Interviewer: Methionine is the signature residue of this site, recurring across a hydrophobic surface of the SCP2 domain-containing protein from an Anaerolineaceae bacterium.

The target sequence is: MTDFNTLINSLPGMVDAEDIKDLNGRIQFNLTGQGGGEWGVVLDDGKVSVNQGVMTQPQLTVKTSTEIAEKLLSGKVNPMMAFMTGKIKVSGDMALGMKLFNLLKQ

The starting minibinder, 86 residues in three helices, is: MSESDVTKEIARRLLKIVIRIIKYVLYLELARSYFPEEAEELIRKARENEDNPEIQEELERRLERFVERVMRKAEEDKRRREEEKR

The two are predicted to dock like this:
Amino acid sequence: MTDFNTLINSLPGMVDAEDIKDLNGRIQFNLTGQGGGEWGVVLDDGKVSVNQGVMTQPQLTVKTSTEIAEKLLSGKVNPMMAFMTGKIKVSGDMALGMKLFNLLKQ
Amino acid sequence: MSESDVTKEIARRLLKIVIRIIKYVLYLELARSYFPEEAEELIRKARENEDNPEIQEELERRLERFVERVMRKAEEDKRRREEEKR
């Protein structure tokens, strides 16, 4: 059973500074279903902050269910196809969001 | 390995998955700009066949190749614009 509240709140401690050191952005995560919830995540030059609830002025908002999130994590569903079939919804300023993630290594 | 370390690794995977989805969404927006009819057909086929795993697997491969073509086209256009500025 995936505990998404614990998982998302662990993001500040997962810092591999080389992977996120130049990444900046405000991302809202909304998960429906059992164990779901709402969390705001801020990436600020190698630092990750997480706050429970709805953040102000997110640049990107990601919506899905805990069922789909578990399938994505276990590799049971392709992320591109989940998006194409409407199982994950991403909204906001996509060009700004991509600019903020441009510095991520492949 | 502690439960905290396992949790951090899973959280890192989730972040990378979300970033991949964001990139694919942006690539699809570019695809609609460069090849609108092909982009719409692929989206329609994915929606119409969401319960058919064999077709979904085929569409995954087609979509990945399509995105590669779109990105190649975008890079060529960027290089051409930079050459025209000189």
């Amino acid at each position: 059973m995936t505990d998404f509240n614990t998982l998302i709140n662990s993001l500040p401690g997962m810092v591999d500074a080389e992977d996120i050191k130049d990444l900046n952005g405000r991302i809202q995560f909304n998960l429906t279903g059992q164990g779901g919830g709402e969390w705001g995540v801020v990436l600020d030059d190698g630092k990750v902050s997480v706050n429970q609830g709805v953040m102000t002025q997110p640049q990107l908002t990601v919506k899905t269910s805990t069922e789909i999130a578990e399938k994505l994590l276990s590799g049971k569903v392709n992320p591109m196809m989940a998006f194409m079939t409407g199982k994950i919804k991403v909204s906001g300023d996509m060009a700004l969001g991509m600019k903020l993630f441009n510095l991520l290594k492949q | 390995m502690s439960e905290s370390d396992v949790t951090k690794e899973i959280a890192r995977r989730l972040l990378k998955i979300v970033i991949r989805i964001i990139k694919y969404v942006l690539y699809l927006e570019l695809a609609r700009s460069y090849f609108p009819e092909e982009a719409e057909e692929l989206i329609r086929k994915a929606r119409e066949n969401e319960d058919n795993p064999e077709i979904q697997e085929e569409l995954e491969r087609r979509l990945e190749r399509f995105v590669e073509r779109v990105m190649r086209k975008a890079e060529e256009d960027k290089r051409r614009r930079e050459e025209e500025k000189r």

What kind of evidence is there for each mutation in the binder?

Designer: Structures and outcomes alike are computed, with nothing measured by experiment.

Interviewer: The first round is T7P/V18I. Is this variant predicted to bind less well than the start?

Designer: No, comparable binding is predicted. Binder Ile18 rests against target Phe29 just as valine does, and position 7 only grazes the target as either threonine or proline. The starting design remains the parent, the best so far, on which the next mutations are made.

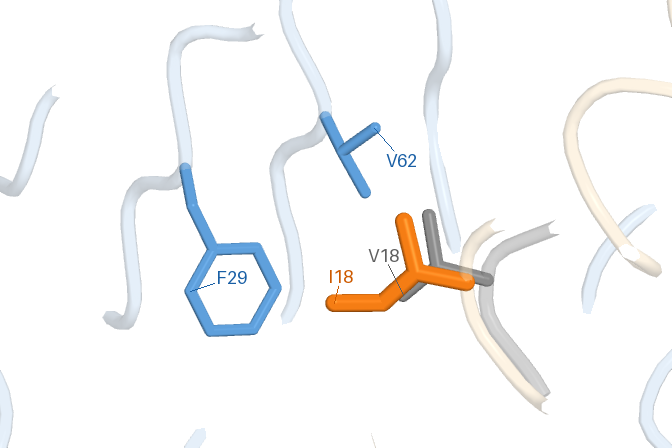
V18I beside target Phe29 and Val62, with the old side chain gray, the new one orange and target residues blue. Dashes in these pictures mark polar contacts in a single prediction; the text goes by what most predictions agree on, which may be fewer bonds.

Interviewer: Does R12E/F35Y improve the fit?

Designer: No, predicted binding is about the same. Binder Arg12 skims target Met14, whereas Glu12 meets target Phe4 in a shifted pose. Neither aromatic residue at binder position 35 holds a contact. The parent stays.

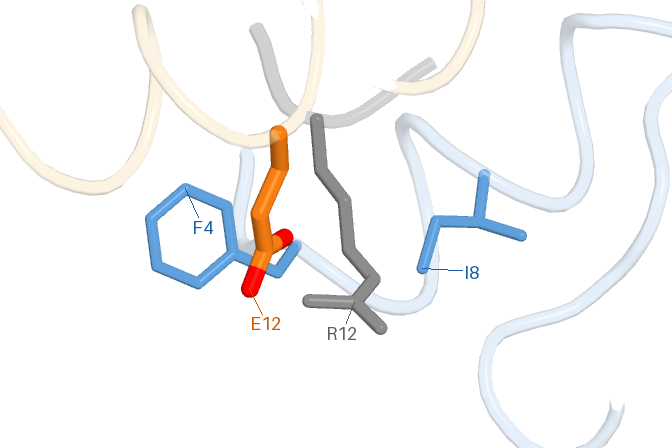
R12E with target Phe4 and Ile8.

Interviewer: How does K8P/R12E/Q56M/K78A change computed affinity?

Designer: It probably leaves predicted affinity unchanged, so the parent stands. Binder position 8 loses its packing against target Met14, while Glu12 gains target Leu7 and Leu11, perhaps an even trade. Binder Met56 meets target Met81 as glutamine does, and position 78 stays out of contact.

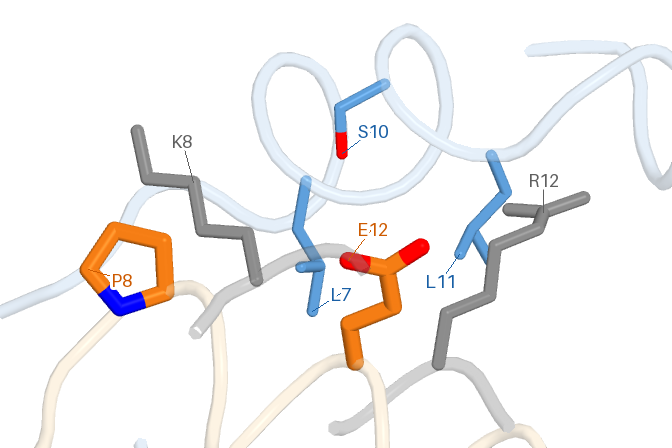
R12E and K8P near target Leu7, Ser10 and Leu11.

Interviewer: Would T7P/K8P/A11P/R32E make the binder better?

Designer: Probably not; it looks worse and is dropped. In the parent, binder Lys8 and Ala11 lie against target Met14 and Leu7, but the variant cannot be placed reliably. Proline lacks the backbone hydrogen a helix needs for bonding. Earlier variants tolerate it at 7 or 8, so I suspect Pro11 or the prolines together, though R32E is not excluded.

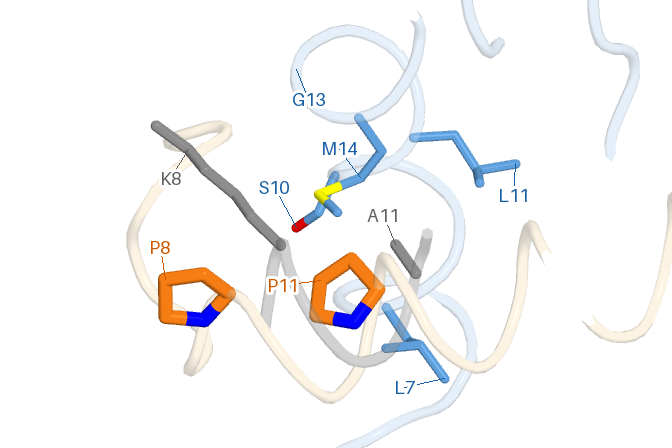
A11P and K8P near target Leu7, Leu11 and Met14.

Interviewer: Is L28F expected to bind less well than the parent?

Designer: No; better binding is predicted. Binder Leu28 hardly reaches target Phe83 and Met84, while Phe28 settles against both. The larger ring plausibly fills spare room beside an aromatic ring and a pliable sulfur-containing side chain, both good partners for phenylalanine. This single mutation earns the credit and enters the parent.

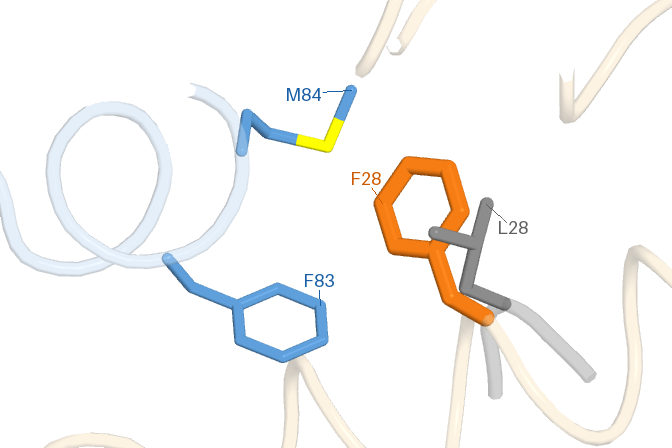
L28F beside target Phe83 and Met84.

Interviewer: Does R12N/I17N/I21G/I22G improve complementarity?

Designer: No, predicted binding is far worse, and no dependable pose emerges. In the parent, binder Ile17 contacts target Ala69 and Leu73, Ile21 contacts target Leu72, Ile88 and Val90, and Ile22 contacts target Gly97 and Phe101. A polar asparagine and two glycines likely strip away that packing and loosen the helix. The parent is retained.

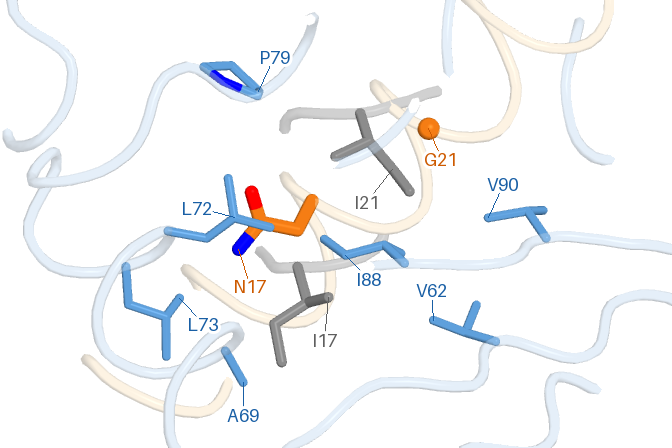
I17N and I21G among target Ala69, Leu72, Leu73, Ile88 and Val90.

Interviewer: What does R20L/Y24I/L42K/A46E do to modelled affinity?

Designer: Probably little, according to the prediction. Binder Leu20 sits closer against target Pro79, Ile24 adds target Phe83, and Glu46 adds target Met81. But the pose moves, and binder Leu14, Ile17 and Ile21 lose some packing. Gains and losses may cancel, and nothing is carried forward.

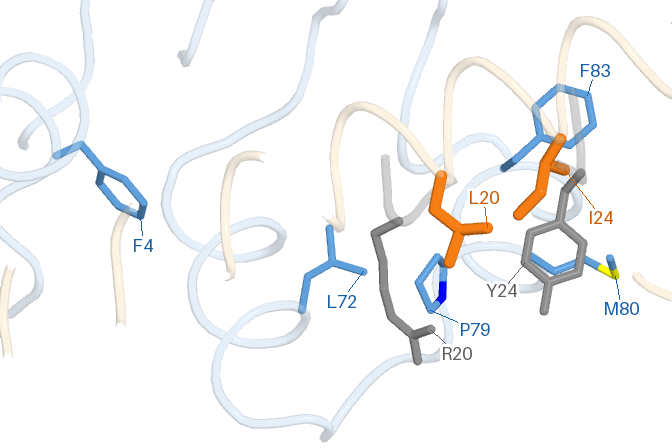
Y24I and R20L near target Pro79, Met80 and Phe83.

Interviewer: Would L59I/E64R make a better binder?

Designer: Probably, yes, and both join L28F in the parent. Binder Leu59 has no stable contact, whereas Ile59 reaches target Met81 in an adjusted pose. Binder position 64 gives up a faint touch on target Met80, which binder Glu60 now leans on. Isoleucine's branching may suit this methionine patch, but the two mutations cannot be separated.

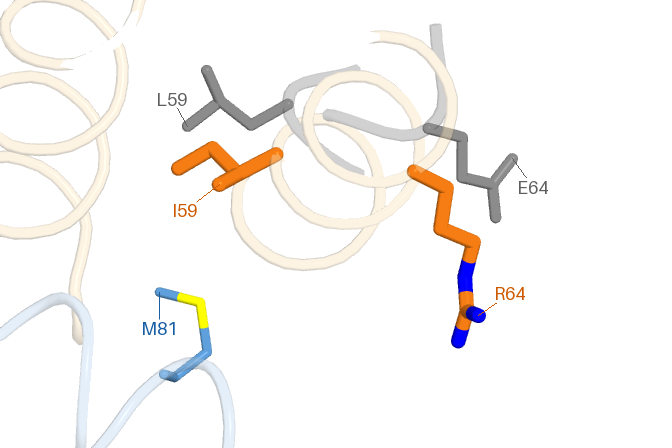
L59I and E64R with target Met81.

Interviewer: Is M1V/R20D expected to bind less well?

Designer: Yes, weaker binding is predicted, so the parent stays. Binder position 1 is out of contact either way, and Asp20 loses arginine's light touch on target Pro79. Binder Ile22 and Leu26 also come away from target Phe101. That loss may matter more, though the local contacts don't explain it.

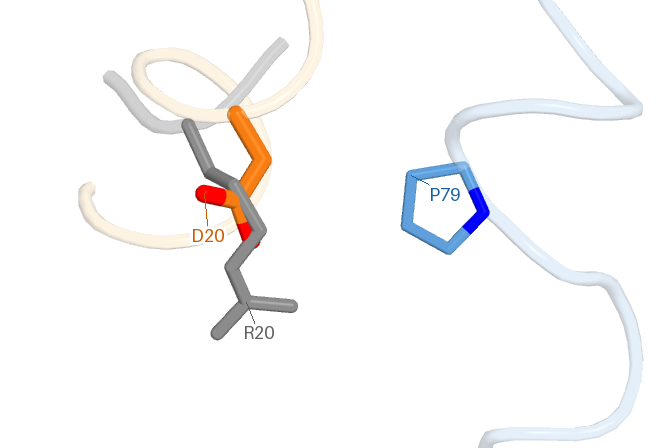
R20D with target Pro79.

Interviewer: Does Y27L improve the fit at the interface?

Designer: No, modelled binding worsens. Binder Tyr27 lies against target Leu103, while leucine finds no lasting partner. The pose shifts, and binder Leu26 loses target Gly97 and Phe101. Tyrosine's reach seems to count for more than hydrophobicity alone, and it is kept.

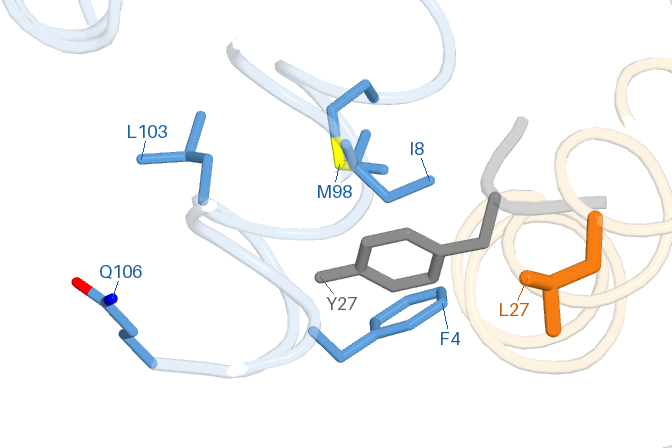
Y27L near target Met98, Leu103 and Gln106.

Interviewer: How does M1V/A11P change computed affinity?

Designer: It is predicted to lower it sharply, and is discarded. Binder Ala11 sits against target Leu7 in the parent, while the variant has no trustworthy placement. The earlier M1V variant still finds a pose, and neither A11P variant does, which points to proline disrupting the first helix here.

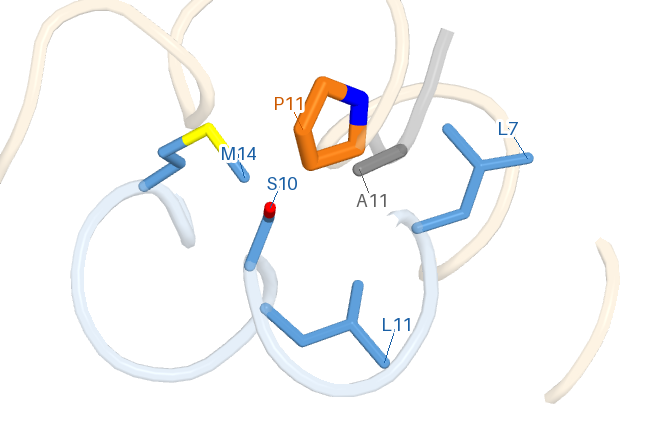
A11P near target Leu7, Ser10, Leu11 and Met14.

Interviewer: Would E60N/M71F improve the binder?

Designer: Probably not; it looks worse. Binder Asn60 keeps glutamate's hydrogen bond to target Asn78 but loses the packing against target Met80, perhaps because it is shorter. Binder Phe71 loses methionine's glancing contact with target Leu103 and Leu104. Either mutation could be responsible, and neither is kept.

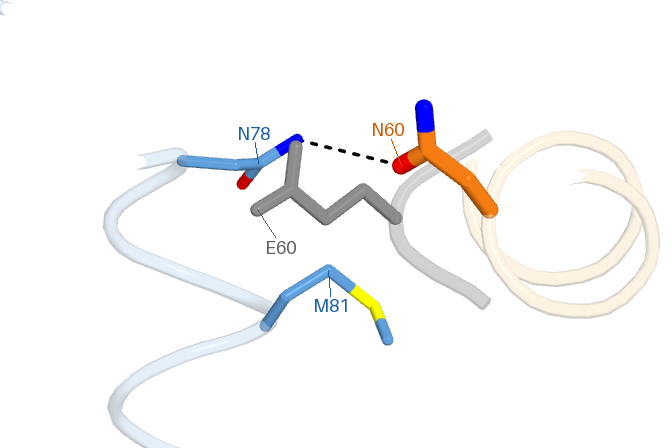
E60N beside target Asn78 and Met81.

Interviewer: Is I22V/K23R/L26I/E75Y expected to bind less well than the parent?

Designer: Yes, weaker binding is predicted. Binder Leu26 nestles among target Met94, Gly97, Met98, Phe101 and Leu103, whereas Ile26 keeps only the methionines. Binder Arg23 loses target Phe101, Val22 trades target Val62 for Leu60, and position 75 makes no steady contact. Shape seems to matter even in conservative swaps, though none is isolated. The parent holds.

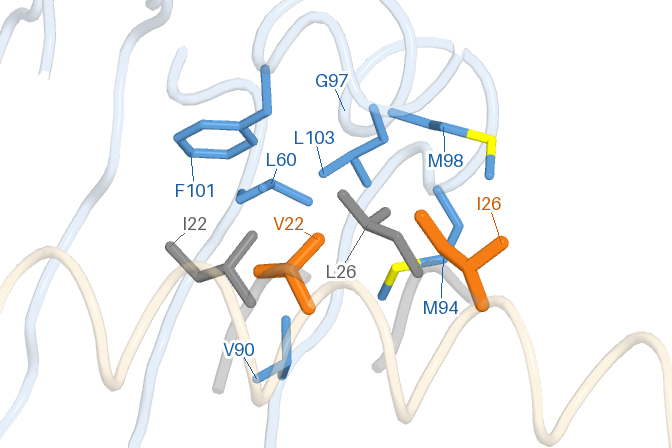
L26I and I22V among target Leu60, Met94, Met98 and Phe101.

Interviewer: Does K23W improve complementarity?

Designer: No, computed binding worsens, so lysine stays. Binder Lys23 lies along target Phe101 and Leu103, while tryptophan retains only Phe101. Binder Ile22 and Leu26 lose that same ring, suggesting that the bulky indole displaces its neighbours' packing.

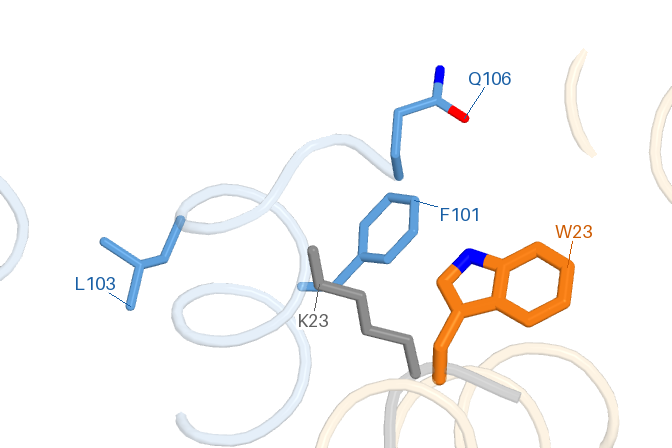
K23W near target Phe101, Leu103 and Gln106.

Interviewer: How does L14V/R20Q/K23E/F28M affect modelled affinity?

Designer: Predicted affinity falls a long way, and the parent remains. Binder Val14 still meets target Leu73, and Met28 still meets target Phe83 and Met84. Binder Glu23 loses target Leu103, and binder Gln56 loses target Met81. These modest changes don't explain so large a drop, though valine and methionine may fill their spaces less fully.

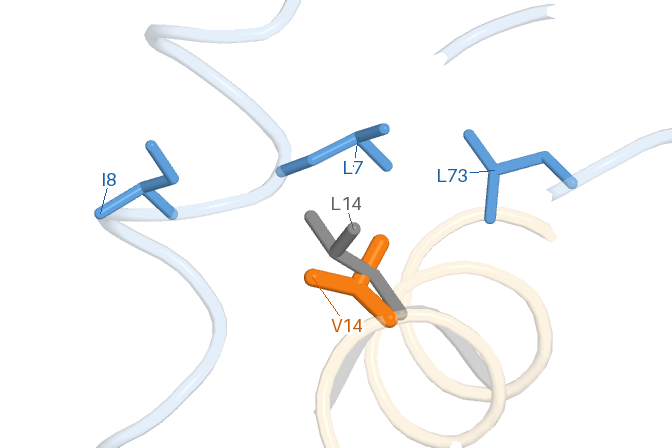
L14V with target Leu7, Ile8 and Leu73.

Interviewer: Would K16L/E29Y/L63T/E75M make the binder better?

Designer: Probably, yes, and all four are carried forward. Binder Lys16 forms a salt bridge with target Asp19, whereas Leu16 tucks against target Leu7, Leu11 and Leu73. Burying leucine among leucines may be worth more than the charge pair, though no variant isolates it. Binder Tyr29 keeps the contact with target Met94, Thr63 adds target Met84 to Met80, and Met75 has no stable partner.

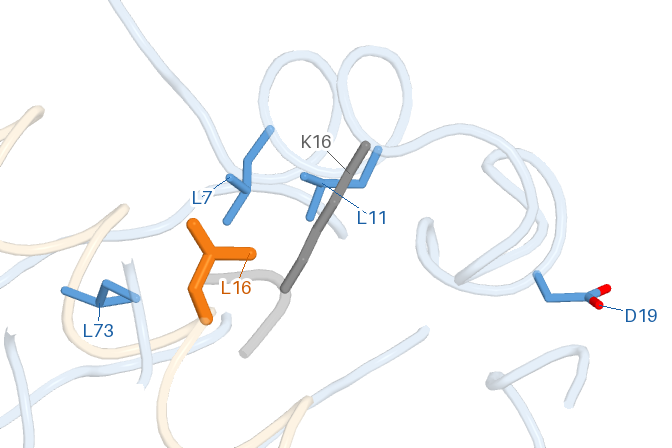
K16L among target Leu7, Leu11, Asp19 and Leu73.

Interviewer: Which design is best overall?

Designer: The one carrying K16L/L28F/E29Y/L59I/L63T/E64R/E75M. It is predicted to bind far better than the start, with a confidently modelled interface.

Its sequence is: MSESDVTKEIARRLLLIVIRIIKYVLYFYLARSYFPEEAEELIRKARENEDNPEIQEEIERRTRRFVERVMRKAMEDKRRREEEKR

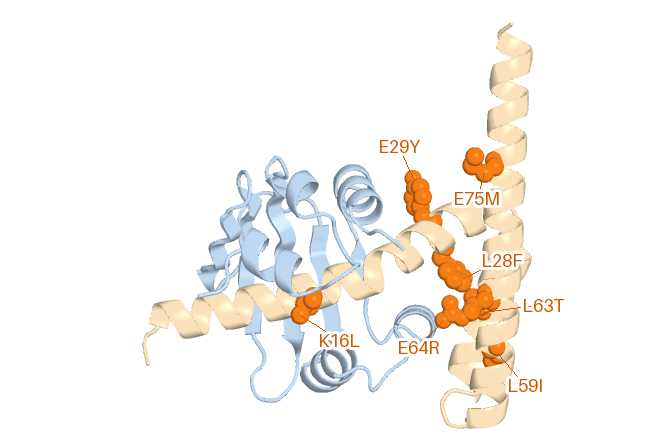
The whole final complex, with the target pale blue, the binder pale orange and side chains that differ from the start as orange spheres.

Interviewer: What does this target want from a binder?

Designer: The predictions favor an unbroken first helix with a broad hydrophobic surface. Aliphatic binder residues at 14 to 18, 21, 22, 25 and 26 carry much of the interface, meeting target residues such as Leu7, Phe29, Leu73, Phe83 and Met94. Aromatic rings are favored over leucine at binder positions 27 and 28, which in the final model meet target Phe101 and the Phe83 and Met84 pair, respectively.

On the binder's third helix, Ile59, Glu60 and Thr63 cover target Met80, Met81 and Met84, with the glutamate also hydrogen bonding to target Asn78. Binder Arg13 and Glu50 add modelled salt bridges to target Glu70 and Lys87.

The predictions disfavor tryptophan at binder position 23. With less certainty, since these come in combinations, they also disfavor proline at 11, aspartate at 20, and exchanging the isoleucines at 17, 21 and 22 for asparagine or glycine. Several poorer variants pull binder Leu26 away from target Phe101, so that contact looks worth preserving.